# Shaping a minibinder for a Paenibacillus cytochrome

The starting design is an 89-residue helical minibinder that rests its second and third helices against a c-type cytochrome from Paenibacillus.

Target sequence: MKETATAKPAPTATPAPASAAPSPSAKPADGGTSTAAQAQVLYKDNCMSCHGAGLAGDFGPNLTKVGSHKTKDEIIAQIMGGKGDMPPFKSALKSEEIEVLAAWLADKK

Starting design: NKKEELLKILRKILEIMKKIDPKKAEKFKLYIKLIEAAEDMEEIEEIMMKFMRRFMKFIKDLKGEKIDEKDLREMEKLFKKILKILKKQ

The predicted pose of the binder on its target:
């Protein structure tokens, strides 16, 4: 019994340095908070208790791919009015804050 | 008024929850914030119903743990007060 084991080792550790190093080019004229940073603060303060750190879900559903299933406008409507076990936020958050959250969530695919 | 009565009860429940599990208690502060901002009784009642469902899950999760029976009875008493207030329509 002869077996020609052609080991095809391609242990090419690709050191892909995703230069996802946080861009040091914060725009100098920005003075204020970026919309992504604002969305993250709003998420932490209003959503994370139910949806978990990293959007992974907890009492509420996983949101890591919500932008694949819902448009920004659909996300706005759900945050405003609630759905199922999700309470409404229309009185607790300003329309601008809900829009910032929804845009950020719509990018999650 | 009903809103203030409900908020008083929620704050008492939150204090008891902080004794039992401070990290989970932090999650329930959301309901106080939402009710404080709410503009009508229908919105308040909707938020309260969702609070009550989450609170029942919290109590269920405590069943396998040793907790002070006095705290459980106090939370149950406060829960009954909420129900009485909500039925007062």
């Amino acid at each position: 019994m002869k077996e020609t084991a052609t080991a095809k080792p391609a242990p090419t550790a690709t050191p892909a340095p995703a230069s996802a190093a946080p861009s040091p080019s914060a725009k100098p004229a920005d003075g204020g908070t970026s919309t992504a940073a604002q969305a993250q603060v709003l998420y932490k303060d209003n959503c994370m208790s139910c949806h978990g750190a990293g959007l992974a879900g907890d009492f509420g559903p996983n949101l890591t791919k919500v932008g694949s299933h819902k448009t920004k406008d659909e996300i706005i409507a759900q945050i405003m009015g609630g759905k199922g076990d999700m309470p409404p936020f229309k009185s607790a958050l300003k329309s601008e804050e809900i829009e910032v959250l929804a845009a950020w969530l719509a990018d999650k695919k | 008024n009903k809103k203030e009565e409900l908020l008083k009860i929620l704050r008492k429940i939150l204090e008891i929850m902080k004794k039992i599990d401070p990290k989970k208690a932090e999650k329930f502060k959301l309901y106080i914030k939402l009710i404080e901002a709410a503009e009508d009784m229908e919105e308040i009642e909707e938020i309260m119903m969702k609070f009550m469902r989450r609170f029942m899950k919290f109590i269920k999760d405590l069943k396998g743990e040793k907790i002070d029976e006095k705290d459980l009875r106090e939370m149950e008493k406060l829960f009954k007060k909420i129900l009485k207030i909500l039925k007062k329509q």

From helix 2, the binder's K27 pairs with the target's D58, K33 hydrogen-bonds to its N46, and L30 and L34 lean on its F89. Helix 3 follows the target's loop from G84 to S91, then reaches the target's F59 with R54 and K57. All structures and binding effects described here come from computation, with nothing measured.

## 1. Positions 30, 43 and 54

What happens when the binder takes L30→F, E43→G and R54→Q together? The variant is predicted to impair binding severely. It finds no reliable placement, so new contacts cannot be read. Glycine cannot reproduce E43's side-chain hydrogen bond to the target's S91, but any of the mutations could be responsible.

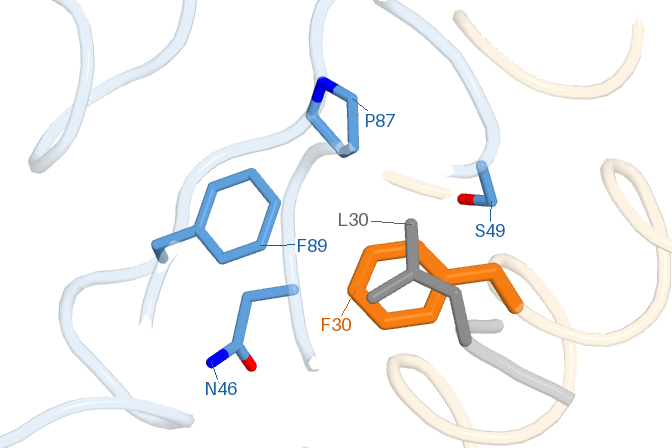
L30→F near the target's N46, S49, P87 and F89, with the old side chain gray, the new one orange and target residues blue. Only one of the repeated predictions is pictured each time, with dashes for its possible hydrogen bonds; the description keeps to bonds found in a majority of the models.

## 2. Position 30

How about L30→I alone? This is predicted to boost binding, and it is carried forward. Leucine touches the target's F89, while isoleucine touches both F89 and N46. Branching nearer the backbone may fill this spot better, even though the binder's R53 loses some packing against the target's D85.

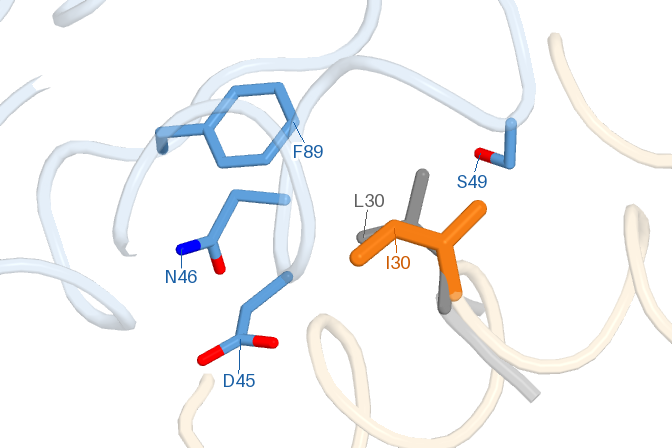
L30→I with the target's D45, N46, S49 and F89.

## 3. Positions 46, 50 and 57

What do E46→Y, K50→A and K57→Y bring? The variant outperforms the best design so far in silico, and all three mutations stay. Where glutamate meets only the target's P88, Y46 lies along the loop and hydrogen-bonds to the backbone of K83, G84 and M86. A50 gives up lysine's hydrogen bonding but still touches the target's P87, and Y57 keeps contact with its F59. Plausibly tyrosine takes over a loop that alanine leaves open, though no mutation is tested alone.

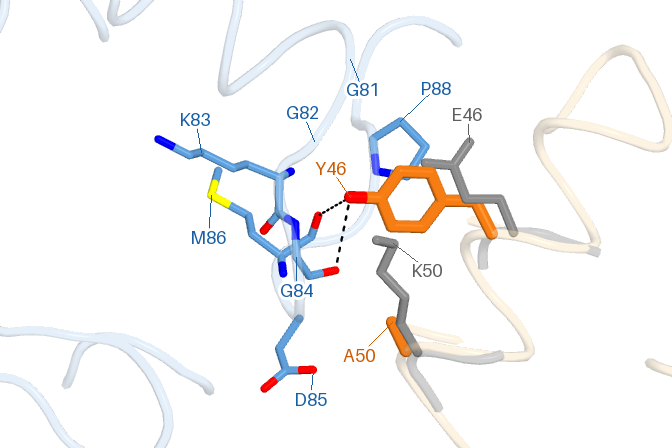
E46→Y and K50→A beside the target's G81 to M86 and P88.

## 4. Positions 53, 54 and 58

Do R53→A, R54→K and F58→Y make a difference? Predicted binding is essentially unchanged, and they are not kept. A53 loses the salt bridge to the target's D85. K54, another long, positive hydrogen-bond donor, preserves arginine's bond to the backbone of the target's S49. Binder position 58 stays off the interface.

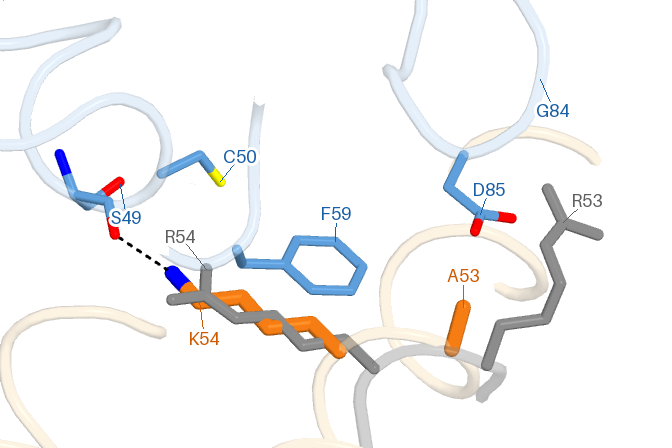
R54→K and R53→A with the target's S49, C50, F59, G84 and D85.

## 5. Position 53

And R53→A by itself? It performs about equally in silico and is set aside. The salt bridge to the target's D85 and a hydrogen bond to its G84 backbone both vanish. They apparently add little, perhaps because water competes well for such polar groups.

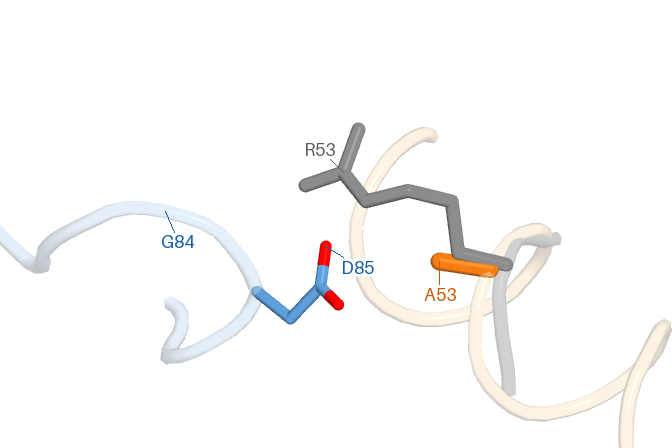
R53→A near the target's G84 and D85.

## 6. Positions 37, 42 and 79

What follows from A37→P, E42→R and F79→M? Together they are predicted to improve binding, and they join the best design so far. P37 meets the target's S91 and A92 just as alanine does, while R42 and M79 make no lasting contact. The binder's E43 gains a hydrogen bond to the target's S91 backbone. Proline may stiffen the binder's loop, but the contacts cannot assign the credit.

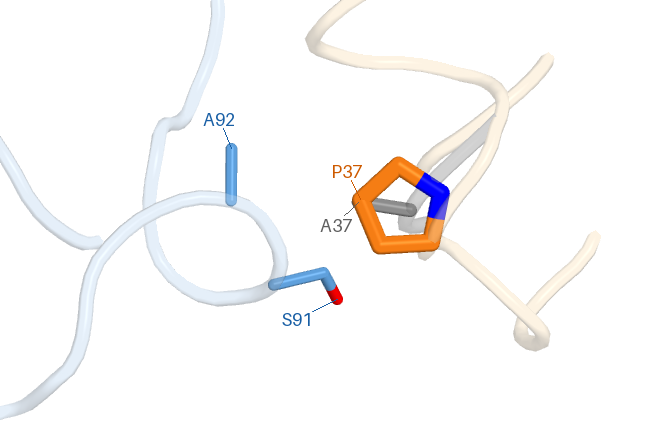
A37→P beside the target's S91 and A92.

## 7. Position 34

What does L34→I do? It leaves predicted binding about level and is not adopted. Isoleucine retains leucine's contacts with the target's P87 and F89 and adds A92. Either side chain seems to cover this hydrophobic patch adequately.

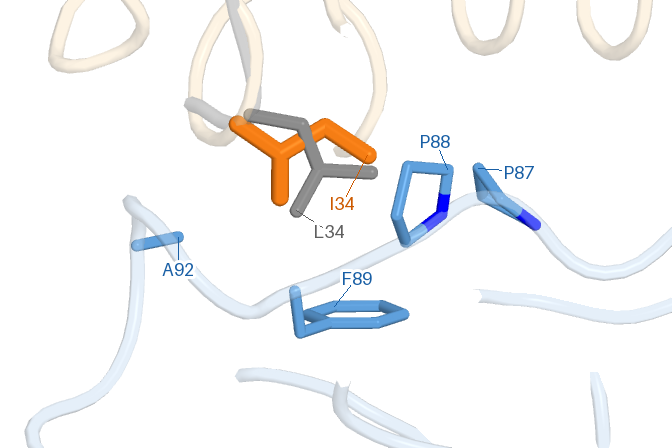
L34→I with the target's P87, P88, F89 and A92.

## 8. Positions 46, 53 and 54

How does a variant with Y46→W, R53→K and R54→L fare? It underperforms badly in silico. Tryptophan still covers the target's loop and bonds to G84, but drops the backbone bonds to K83 and M86. Leucine touches the target's F59 yet has no donor for its S49 backbone. K53 keeps the salt bridge, so suspicion falls on the other two mutations.

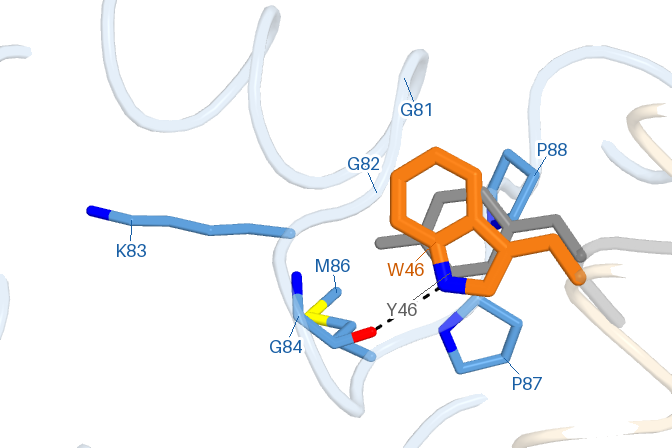
Y46→W against the target's G81 to G84 and M86 to P88.

## 9. Position 43

What if E43→K reverses a charge? Binding is predicted to diminish sharply, and the model cannot place the binder with confidence. Glutamate lies against the target's K90 and hydrogen-bonds to both the side chain and backbone of S91. Lysine cannot accept such bonds and would probably be repelled by K90.

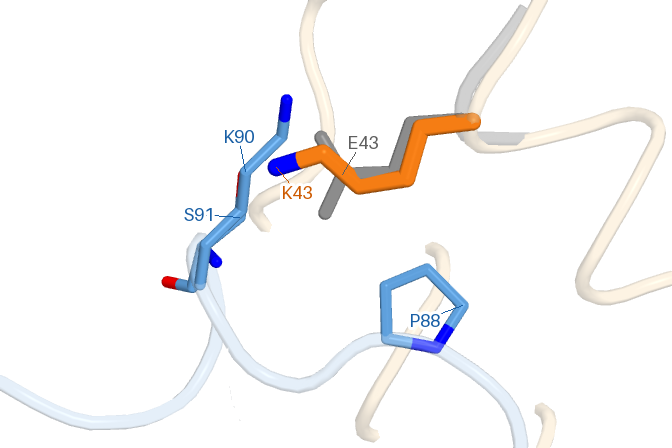
E43→K, laid onto the earlier design's pose, with the target's P88, K90 and S91.

## 10. Positions 31, 34 and 50

Where do Y31→P, L34→F and A50→S lead? They are predicted to impair binding greatly. No dependable complex emerges, so explanations are tentative. Proline could disrupt helix 2, phenylalanine could crowd the target's P87 and F89, and serine brings a polar group to the nonpolar P87 ring.

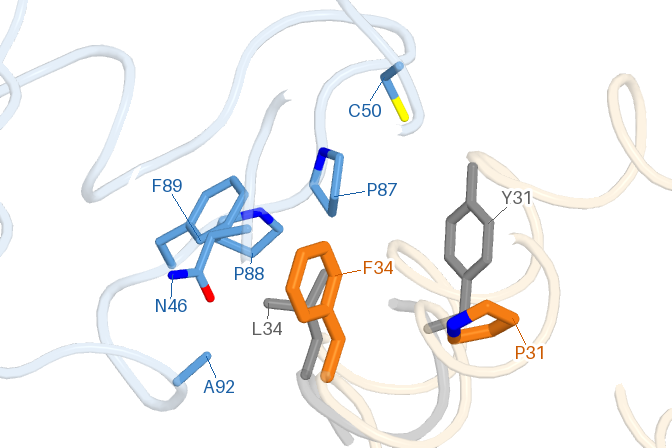
L34→F and Y31→P with the target's N46, C50, P87, P88, F89 and A92.

## 11. Positions 43, 54 and 57

What about E43→Y, R54→W and Y57→N? In silico, this variant underperforms by a wide margin, and its position on the target is uncertain. Bulky rings replace the charged residues that bond to the target's S91 and S49, while the ring beside its F59 disappears. These effects cannot be separated.

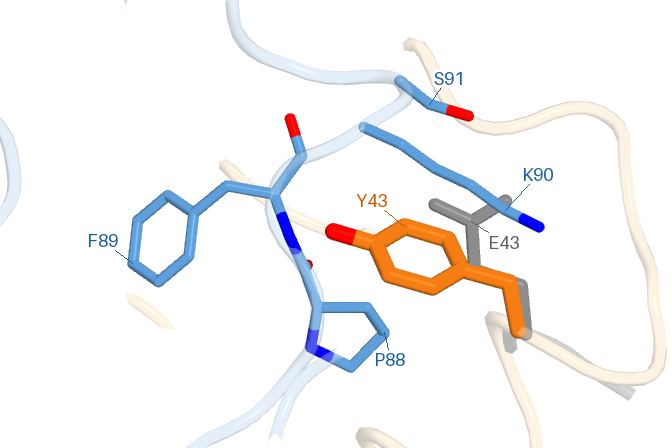
E43→Y, laid onto the earlier design's pose, beside the target's P88 to S91.

## 12. Positions 50, 53 and 55

How do A50→P, R53→S and F55→L play out? The combination is predicted to diminish binding. P50 still touches the target's P87, S53 hydrogen-bonds to its D85, and L55 stays clear of the interface. However, the binder's Y46 loses its bonds to the target's K83 and G84 backbone. Proline may distort helix 3 enough to shift that tyrosine.

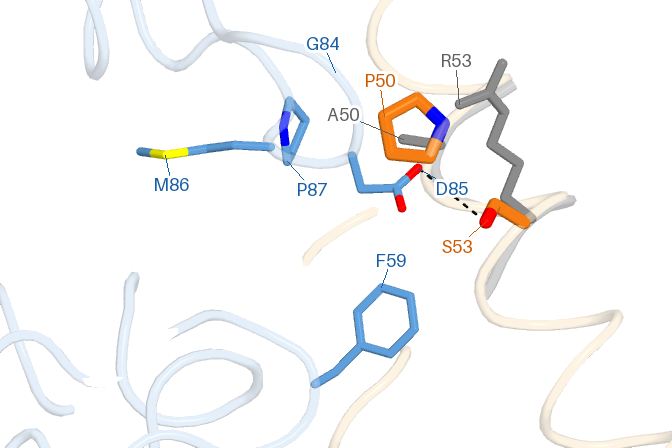
A50→P and R53→S with the target's F59 and G84 to P87.

## 13. Position 47

What comes of I47→Y? A steep drop in binding is predicted. Isoleucine touches the target's P88, and tyrosine adds both P87 and a hydrogen bond to the P88 backbone. Meanwhile, the binder's E43 loses the target's K90 and S91 backbone, and Y46 loses its G82. The larger ring seems to gain contacts by displacing its neighbors.

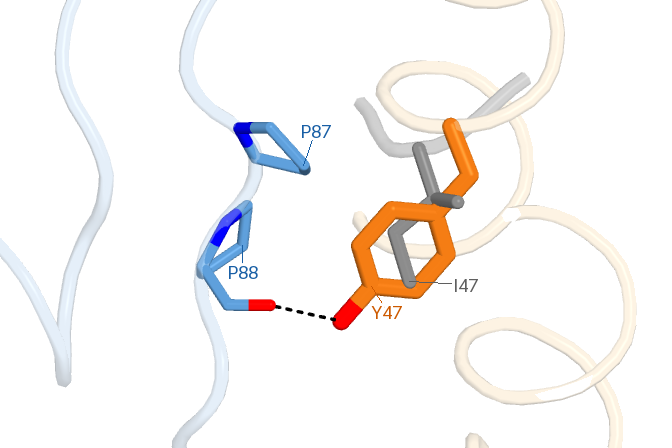
I47→Y beside the target's P87 and P88.

## 14. Positions 31, 37 and 57

What is the effect of Y31→D, P37→A and Y57→H? They are predicted to impair binding heavily. A37 and H57 keep their predecessors' target partners, while D31 loses tyrosine's faint contact with the target's C50 and P87. The binder's R54 also lets go of the target's S49 backbone. That loss may matter, though its cause is unclear.

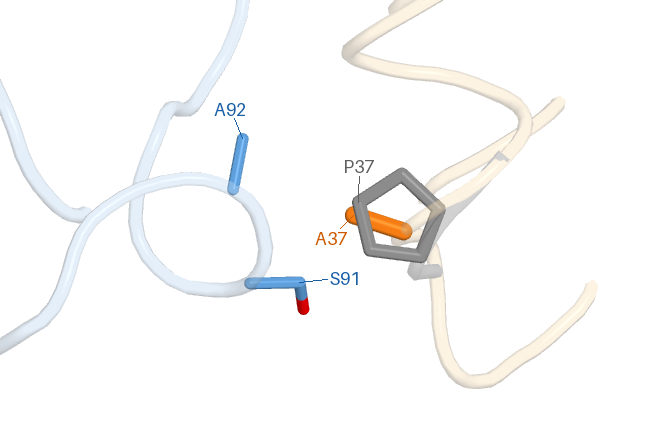
P37→A near the target's S91 and A92.

## 15. Position 54

How does R54→E do alone? It strongly underperforms in silico. Glutamate still touches the target's F59, but cannot donate a hydrogen bond to the S49 backbone and puts negative charge near D85. The binder's Y57 also loses the target's F59, which K27 and F28 now touch. Given the tolerated lysine in variant 4, position 54 appears to need a positive donor.

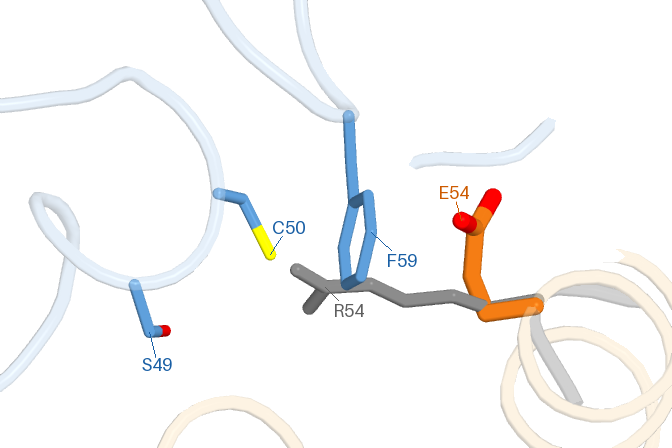
R54→E with the target's S49, C50 and F59.

## 16. Positions 27, 30 and 53

What do K27→Q, I30→T and R53→K yield? Predicted binding diminishes. Q27 touches the target's S49 but forfeits the salt bridge to D58, and the smaller, more polar T30 loses the target's F89 and only brushes N46 and S49. K53 maintains its charge pair, making the helix 2 mutations the likelier causes.

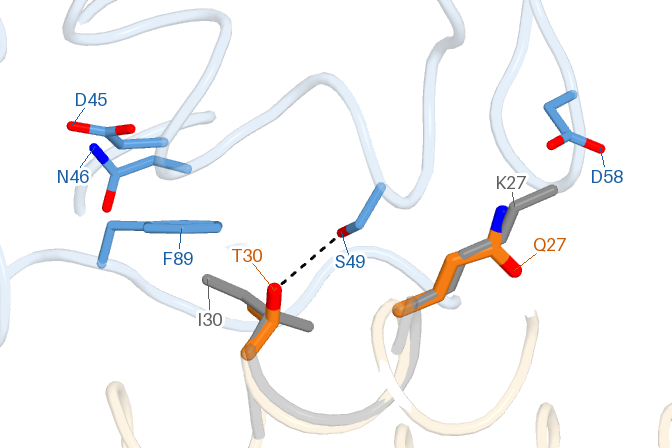
I30→T and K27→Q with the target's D45, N46, S49, D58 and F89.

## 17. Positions 31, 54 and 57

What happens with Y31→L, R54→E and Y57→F? This set is predicted to impair binding drastically. L31 settles against the target's P87, but E54 again lacks the S49 bond and F57 only grazes F59. The binder's K27 and I30 also lose the target's D58 and N46, respectively. Variant 15 suggests that R54→E could be enough to explain the outcome.

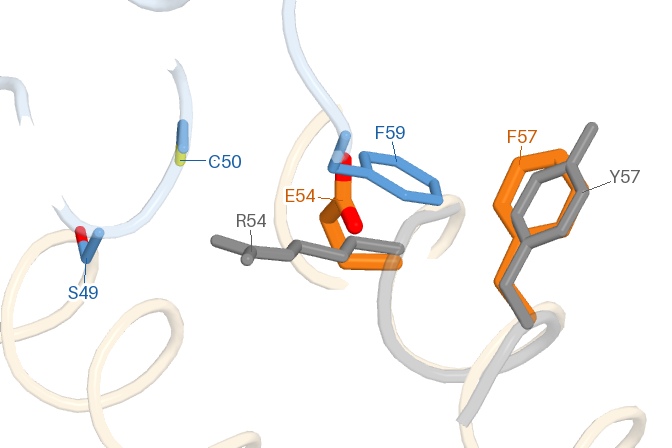
R54→E and Y57→F beside the target's S49, C50 and F59.

## 18. Position 53

Does R53→S matter on its own? The prediction hardly moves, and arginine stays. Serine trades the salt bridge with the target's D85 for a hydrogen bond. This tolerance points to the other mutations as the source of the loss in variant 12.

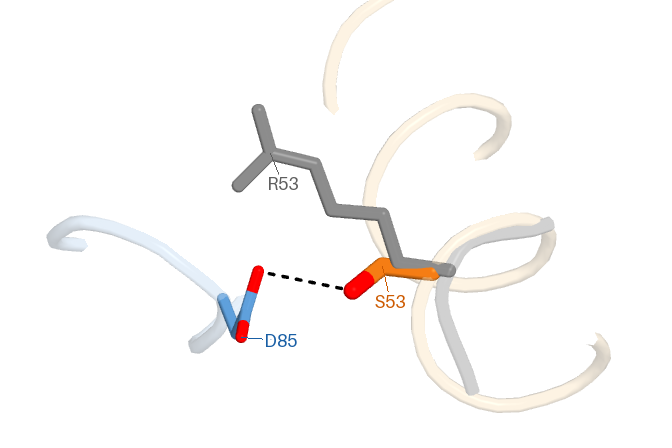
R53→S next to the target's D85.

## 19. Positions 33, 43 and 57

How do K33→I, E43→D and Y57→F compare? The variant underperforms the best design so far in silico. I33 cannot hydrogen-bond to the target's N46, while F57 retains contact with its F59. D43 forms a salt bridge with the target's K90 but loses the bonds to S91, perhaps because aspartate is too short. Either polar loss could contribute.

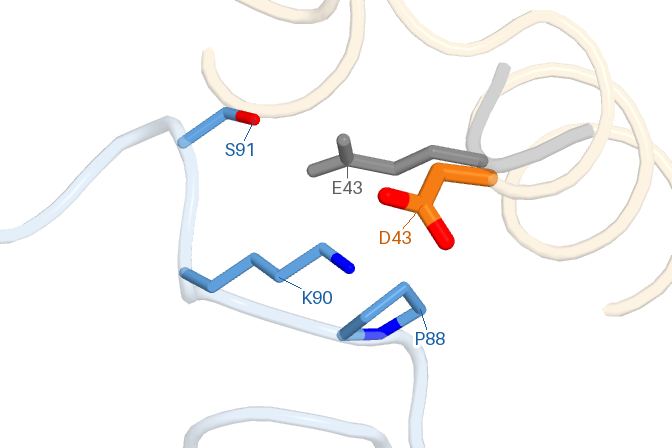
E43→D with the target's P88, K90 and S91.

## What this target wants from a binder

The best design overall is variant 6, carrying L30→I, A37→P, E42→R, E46→Y, K50→A, K57→Y and F79→M. It far outperforms the starting design in silico, and its interface is predicted with confidence.

Final design: NKKEELLKILRKILEIMKKIDPKKAEKFKIYIKLIEPAEDMREIEYIMMAFMRRFMYFIKDLKGEKIDEKDLREMEKLMKKILKILKKQ

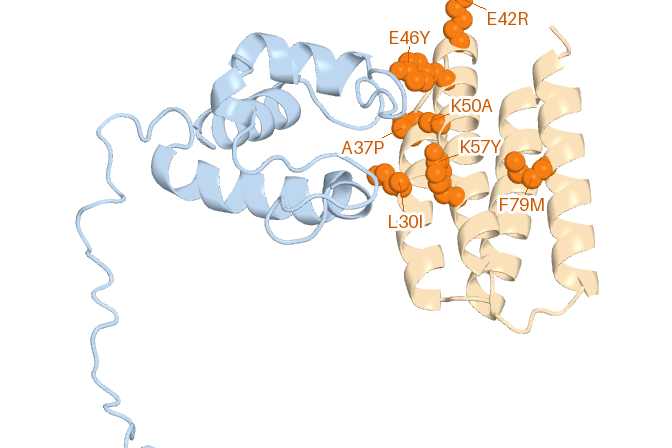
The whole final complex, with the target pale blue, the binder pale orange and side chains that differ from the start as orange spheres.

The predictions favor glutamate at binder position 43, facing the target's K90 and S91, and arginine or possibly lysine at 54, bonding to its S49 backbone. Between them, they favor tyrosine at 46 to engage the target's K83 to M86 backbone, alongside a small alanine at 50. Moderate hydrophobic side chains suit the target's P87 to F89 patch: isoleucine at 30 and 47, and leucine or isoleucine at 34.

Support for K27, K33, P37 and Y57 is less direct, since they change only in combinations. Position 53 is permissive despite its salt bridge. The predictions argue most clearly against reversing the charge at 43 or 54 and against a bulky ring at 47, and more tentatively against proline within the contacting helices.